Student: The target is a carboxypeptidase regulatory-like domain-containing protein from Planctomycetaceae: MKTKASSFNSVYVLFFLISFSGCLGDGADPLPDLYEVTGVITLDGQPLGNAKVVFEPEAVREKARRRASSATTKADGSYRLYYNPKAAGATSGKHQVTIFKLPDDNEEPSDEQSIPAKYNEKTELTADVTEGDNTINFDLKSN

The starting design is a 63-residue minibinder: SDEELAEYIMKLSPDDDVDGMYELKQKLIERVKDPKIRRKLERYAKLEYKYRKARAEERKAKQ

Folding the sequences together gives this model.
Amino acid sequence: MKTKASSFNSVYVLFFLISFSGCLGDGADPLPDLYEVTGVITLDGQPLGNAKVVFEPEAVREKARRRASSATTKADGSYRLYYNPKAAGATSGKHQVTIFKLPDDNEEPSDEQSIPAKYNEKTELTADVTEGDNTINFDLKSN
Amino acid sequence: SDEELAEYIMKLSPDDDVDGMYELKQKLIERVKDPKIRRKLERYAKLEYKYRKARAEERKAKQ
């Protein structure tokens, strides 16, 4: 008597692992055309490190999801956008941009309030992403 | 490693499902073993959620 229990269990395990990777990865959705976006962010002329920058497209094709591209600035204020963990860049077109400071390792919550709401909660920032490589800088003011 | 998982979580960009993305990040953060890294990532996720929720509410108000 041949049993197929081990074969069935192997298929179940492989299917579960594939589904889990698909749920965590972004490979289930086709990638749109993505274009490189880099730049530097300053606050009052000083590099703004450990800040989150989010580019959210304003226009989305009728059936497409609105998906943001984002980055975290390095200590020198530089950033490179990612659409998902494996794909750098952003879609072309106009984006609404949000920038907010992340708490650093020494947990200084007061630094979190140095960026005015007009750059995050009530953002007035936009950026145009063109086909090709983009360098987009933001020079923020604390007041 | 915790560092690789943290980088993956940080690169998950939000989409229209603001609440779903937040829940996904919380589940991934639970897998981080170092409690200092976990707490930092939880604070980051809450801030992102706050601002993404604000953007979503703003779009609804302008419909």

How does it sit?

Tutor: Every structure and binding outcome here is a computed prediction rather than a measurement. The binder's first helix rests against target P85, and its loop from S13 to D16 runs along target R65 to S70. Its third helix covers target F100, L102 and P103, with salt bridges to target D105 and E56. This design is our first reference, the best so far, against which mutations are judged.

Student: Binder L12, in the loop, rests on target P85. After L12W, how well does it bind?

Tutor: Probably about as well as before, the prediction says. The pose shifts, but tryptophan still leans on target P85, so its larger ring seems to add little.

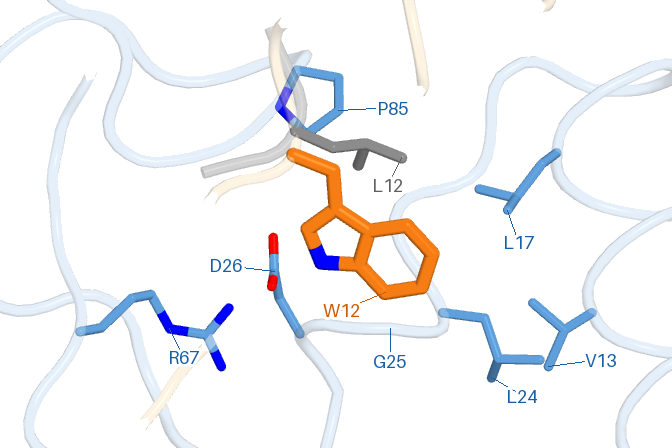
L12W, with the old side chain in gray, the new in orange, and target residues including L24, R67 and P85 in blue. These views use one predicted model apiece and draw its polar contacts as dashes; the text follows the consensus of the predictions, so the two can differ.

Student: Binder K50, in the third helix, only grazes target E121. Should K50M be considered a gain-of-binding variant?

Tutor: No, it is predicted to be neutral. Methionine finds no lasting partner, suggesting that this position contributes little.

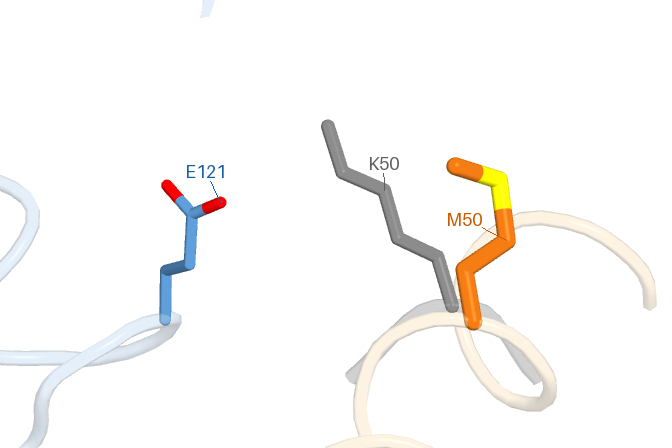
K50M beside target E121.

Student: Binder K11 lies against target Y82 and P85, and binder K40 pairs with target D105. Could K11W with K40I boost binding?

Tutor: No, predicted binding stays level. In a shifted pose, tryptophan just brushes target P85, while isoleucine trades the salt bridge for packing against target D104 and D105. The two effects cannot be separated.

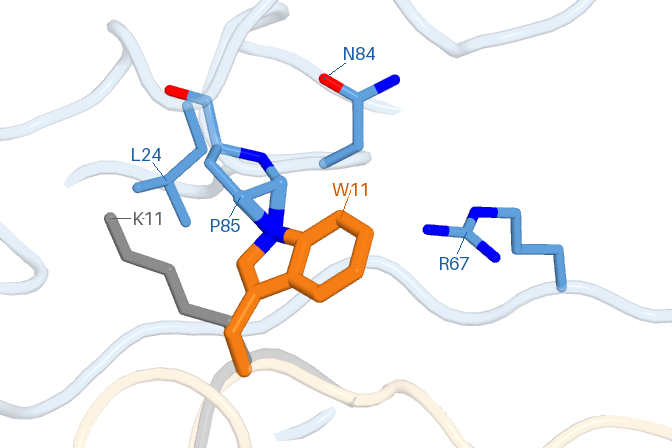
K11W near target N84 and P85, with the old binder laid onto the new pose.

Student: Binder Y51, in the third helix, touches target F100, N120 and E121. How does Y51F fare?

Tutor: It is expected to bind about as well as the reference. Phenylalanine keeps the same partners, so the ring probably matters more than the hydroxyl.

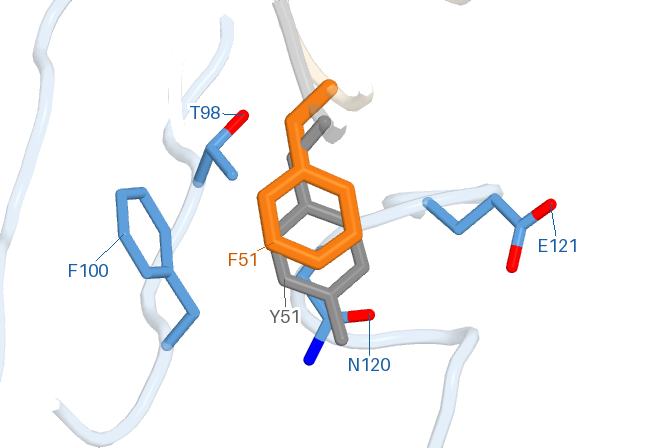
Y51F with target F100, N120 and E121.

Student: Binder D15 forms salt bridges from the loop to target R65 and R67. Does D15Y count as a gain?

Tutor: No, the computed effect is neutral. Tyrosine lies against both arginines and hydrogen-bonds to the backbone of target L24, which may make up for the lost charge.

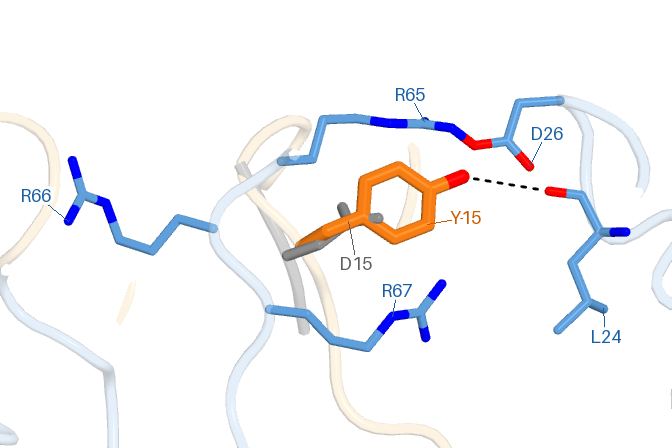
D15Y with target L24, R65 and R67.

Student: Binder S13 hydrogen-bonds to target A68, S70 and Y82, and binder L47 covers target F100 and P103. Could S13H with L47W strengthen binding?

Tutor: No, the pair reduces predicted binding. Histidine bonds to the backbone of target A68, Y82 and Y83, and tryptophan meets target F100, N120 and E121. But the pose shifts, and binder P14 loses its backbone hydrogen bond to target A68. Added bulk may unseat the loop, though either mutation could be responsible.

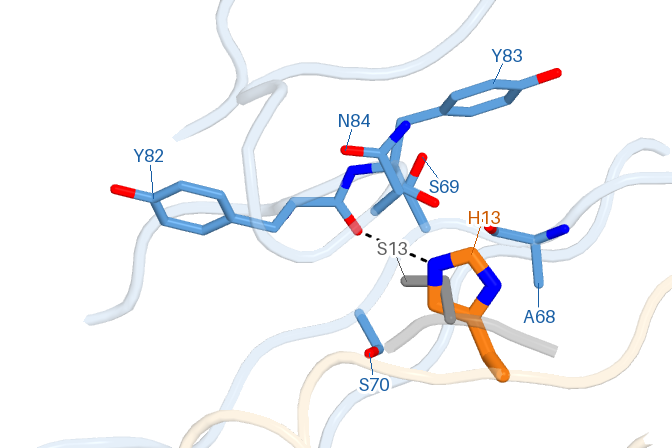
S13H among target A68, S69, S70, Y82 and Y83.

Student: Binder R55, late in the third helix, touches target Q96 and T123 and bonds to the backbone of target N120 and E121. How well does R55N bind?

Tutor: About as well as before, by prediction. The binder shifts, and asparagine makes a hydrogen bond to target T98, perhaps compensating for its shorter reach.

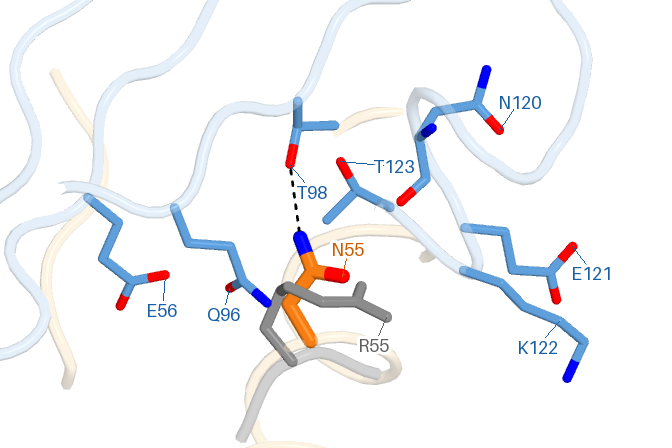
R55N with target Q96, T98, N120, E121 and T123.

Student: Binder R39, in the third helix, has no stable target contact. Is R39E a gain-of-binding variant?

Tutor: No, modelled binding is about the same. Glutamate finds no steady partner either, which is probably why reversing the charge is tolerated.

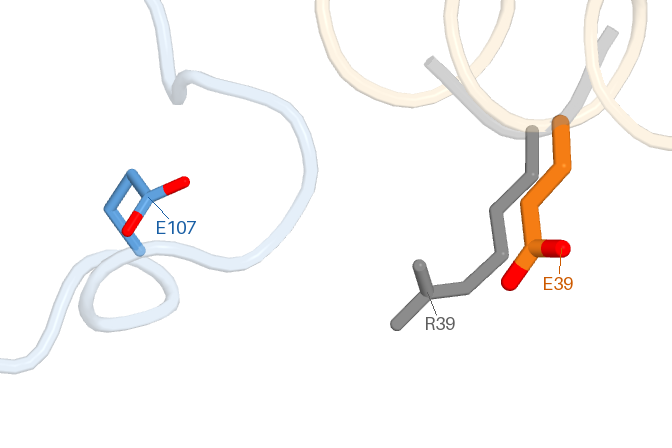
R39E with target E107.

Student: Binder D16 holds target R66 through a salt bridge, packing and hydrogen bonds to its backbone. Could D16Q boost binding?

Tutor: No, binding is expected to stay level. Glutamine gives up the salt bridge but keeps the hydrogen bonds and rests against target R65 and R66. The charge appears dispensable.

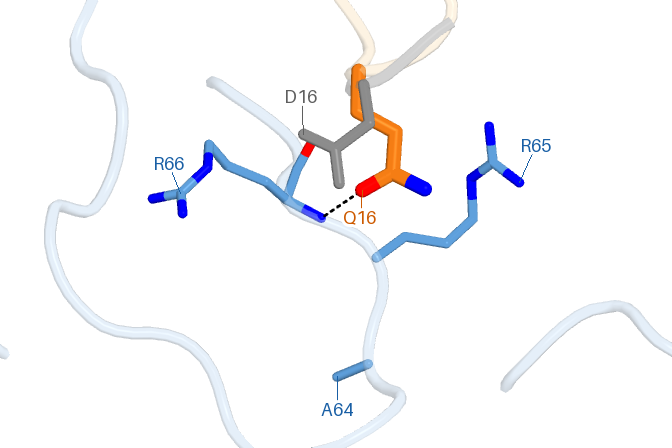
D16Q beside target R65 and R66.

Student: Binder Y44, in the third helix, lies on target L102 and P103 and bonds to the latter's backbone. How well does Y44G bind?

Tutor: Probably about as well as the reference, going by the prediction. Glycine scarcely reaches that patch, but binder E48 gains a salt bridge to target K52, which might offset the missing ring.

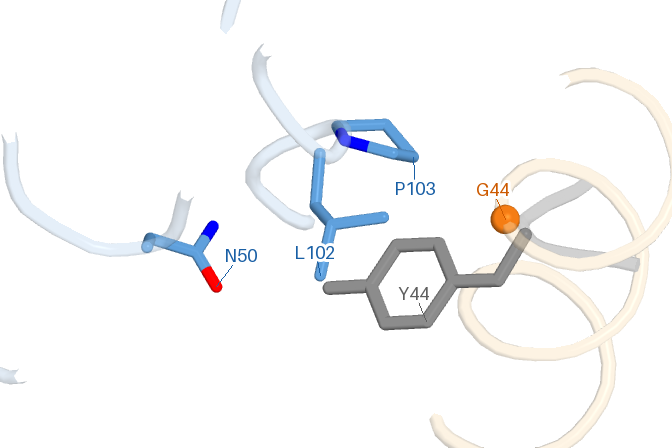
Y44G with target N50, L102 and P103.

Student: So the reference is still the starting design. Binder K40 pairs with target D105, while binder R59 pairs with target E56 and presses against target R66. Should K40R with R59L be considered a gain?

Tutor: Yes, it gains predicted binding and becomes the reference, carrying both mutations forward. Binder R40 keeps the salt bridge and adds packing against target D105, while binder L59 has no steady contact. The pose shifts, bringing binder P14 against target V54 and binder E48 against target K52. Relieving repulsion with target R66 may help, as may the extra packing, but neither mutation is tested alone.

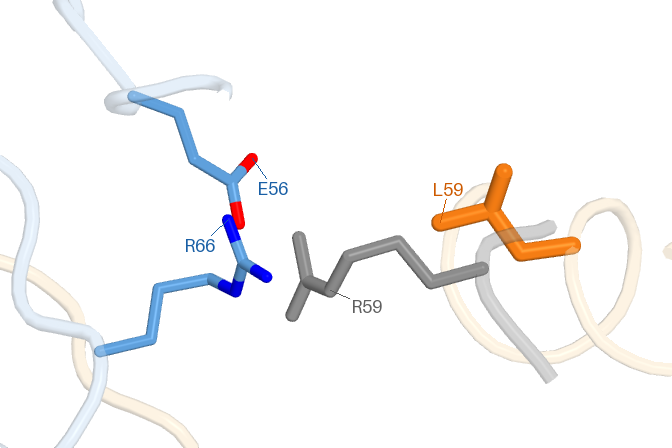
R59L with target E56 and R66.

Student: Binder Y44 now hydrogen-bonds to target N50 and lies on target L102 and P103. Binder K27, in the second helix, has no regular target partner. Could K27T with Y44F improve binding?

Tutor: No, computed binding falls. Threonine makes no lasting contact, and phenylalanine meets target K52 and L102 but cannot bond to target N50. Binder E48 also loses its salt bridge to target K52. Since the neutral Y44G gains that bridge, its loss may matter here, although K27T cannot be excluded.

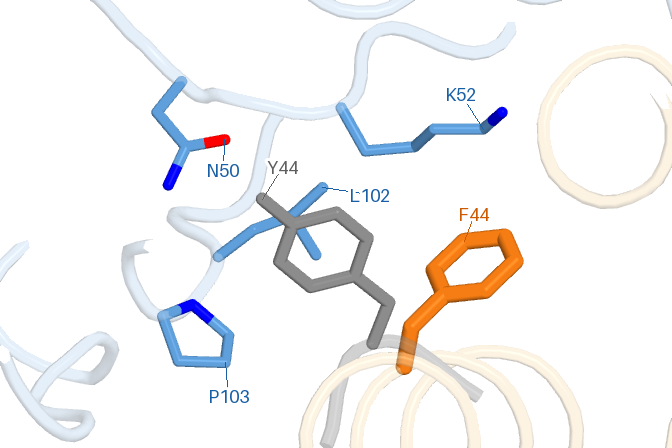
Y44F with target N50, K52, L102 and P103.

Student: In this reference, binder Y51 touches target F100, Q113, N120 and E121. After Y51N, how well does it bind?

Tutor: Less well, the prediction indicates. Asparagine retains only target F100. Given that phenylalanine is tolerated in the starting design, this surface seems to want a broad aromatic ring.

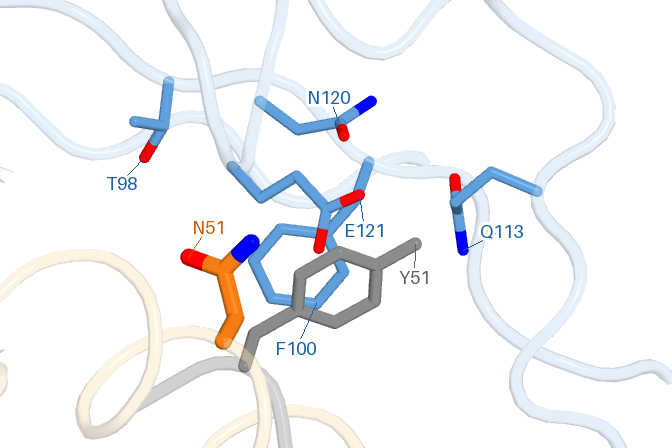
Y51N with target F100, Q113, N120 and E121.

Student: Binder K36 skims target D105, and binder R55 now hydrogen-bonds to target Q96. Is K36Y with R55S a gain-of-binding variant?

Tutor: No, it shows a large predicted loss. Tyrosine packs and hydrogen-bonds with target D105, and serine still bonds to target Q96. However, the pose shifts, and binder M10 and S13 lose their packing against target T72 and S69, respectively. Shortening the arginine may let the binder settle less favorably, but this trial cannot assign blame.

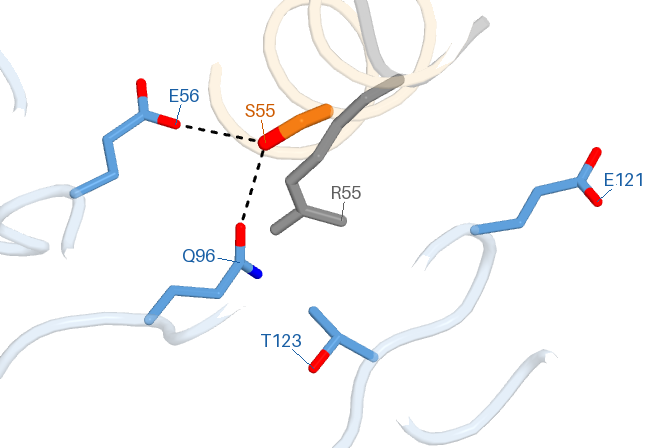
R55S with target E56, Q96, E121 and T123.

Student: Binder K11, at the end of the first helix, still rests on target Y82 and P85. Could K11M boost binding?

Tutor: No, it is predicted to reduce binding. Methionine keeps both partners, while some packing elsewhere disappears, including binder E48 against target K52. The local contacts do not explain the drop, especially as the earlier pair containing K11W is neutral.

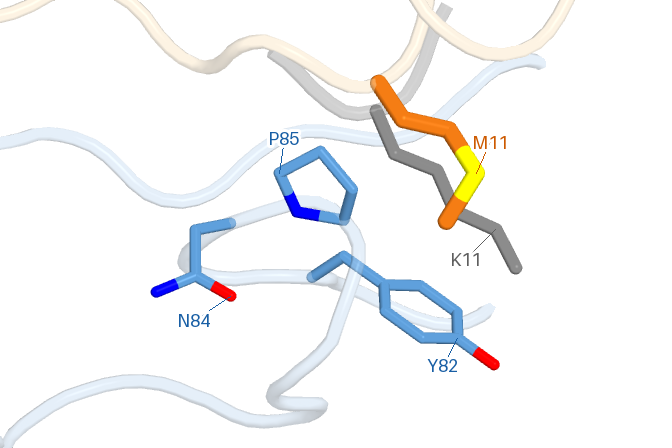
K11M beside target Y82, N84 and P85.

Student: Back to binder R55 and its hydrogen bond to target Q96. How well does R55T bind on its own?

Tutor: Far less well than the reference, by prediction. Threonine loses that bond and sits against target E56, the pose shifts, and binder E48 loses its salt bridge to target K52. Arginine's reach may steady this pose. Asparagine's earlier tolerance could reflect its bond to target T98, or the presence of binder R59 in that design.

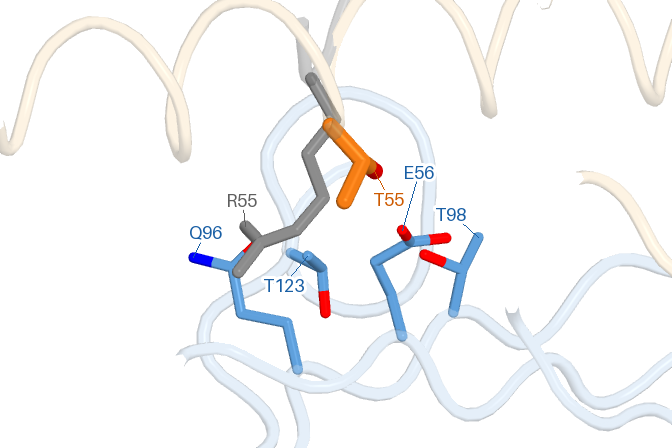
R55T with target E56, Q96, T98 and T123, the old binder laid onto the new pose.

Student: Binder R52, in the third helix, forms a salt bridge with target E56. Should R52M be considered a gain?

Tutor: Yes, the predicted gain is large, and this becomes the reference. Methionine settles against target V54 and T98, both in strands, and binder R55 regains its packing against target T123. A flexible nonpolar chain probably suits the valine and the threonine's methyl group, and covering them may be worth more than a salt bridge that competes with water.

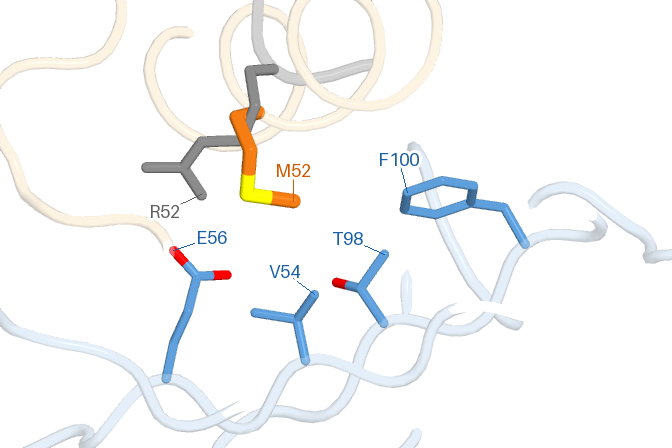
R52M with target V54, E56, T98 and F100.

Student: Which design is best overall?

Tutor: The one carrying K40R, R52M and R59L, predicted to bind far better than the start, with a confidently modelled interface: SDEELAEYIMKLSPDDDVDGMYELKQKLIERVKDPKIRRRLERYAKLEYKYMKARAEELKAKQ

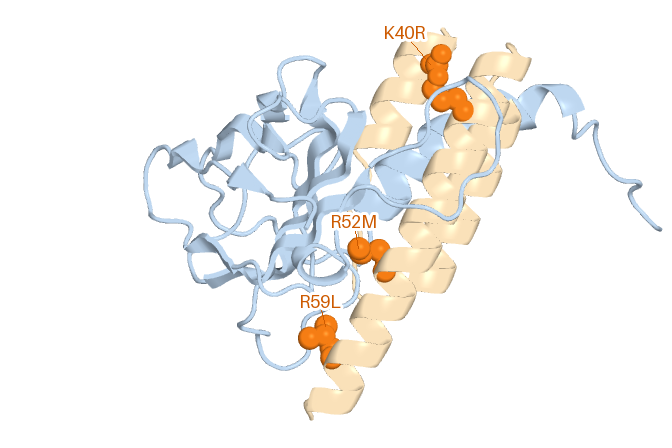
The final complex, with the target in pale blue, the binder in pale orange, and the side chains of K40R, R52M and R59L as orange spheres.

Student: What does this target want from a binder?

Tutor: The predictions favor a third helix with methionine at binder position 52, over target V54 and T98, and an aromatic ring at 51, against target F100, N120 and E121. They favor keeping binder R55, which in the final design reaches target E56, Q96 and T123. Arginine at binder position 40, facing target D105, and leucine at 59 are supported only as a pair.

The favored design also keeps binder Y44 by target N50, L102 and P103, binder E48 paired with target K52, and binder K11 on target Y82 and P85. Its loop grips the target's backbone through binder S13, P14 and D16, while the charge at either 15 or 16 seems optional in the starting design.

In the binder, the predictions argue against asparagine at 51, methionine at 11 and a short side chain such as threonine at 55, at least once K40R and R59L are present. They also disfavor the pairs S13H with L47W, K27T with Y44F, and K36Y with R55S.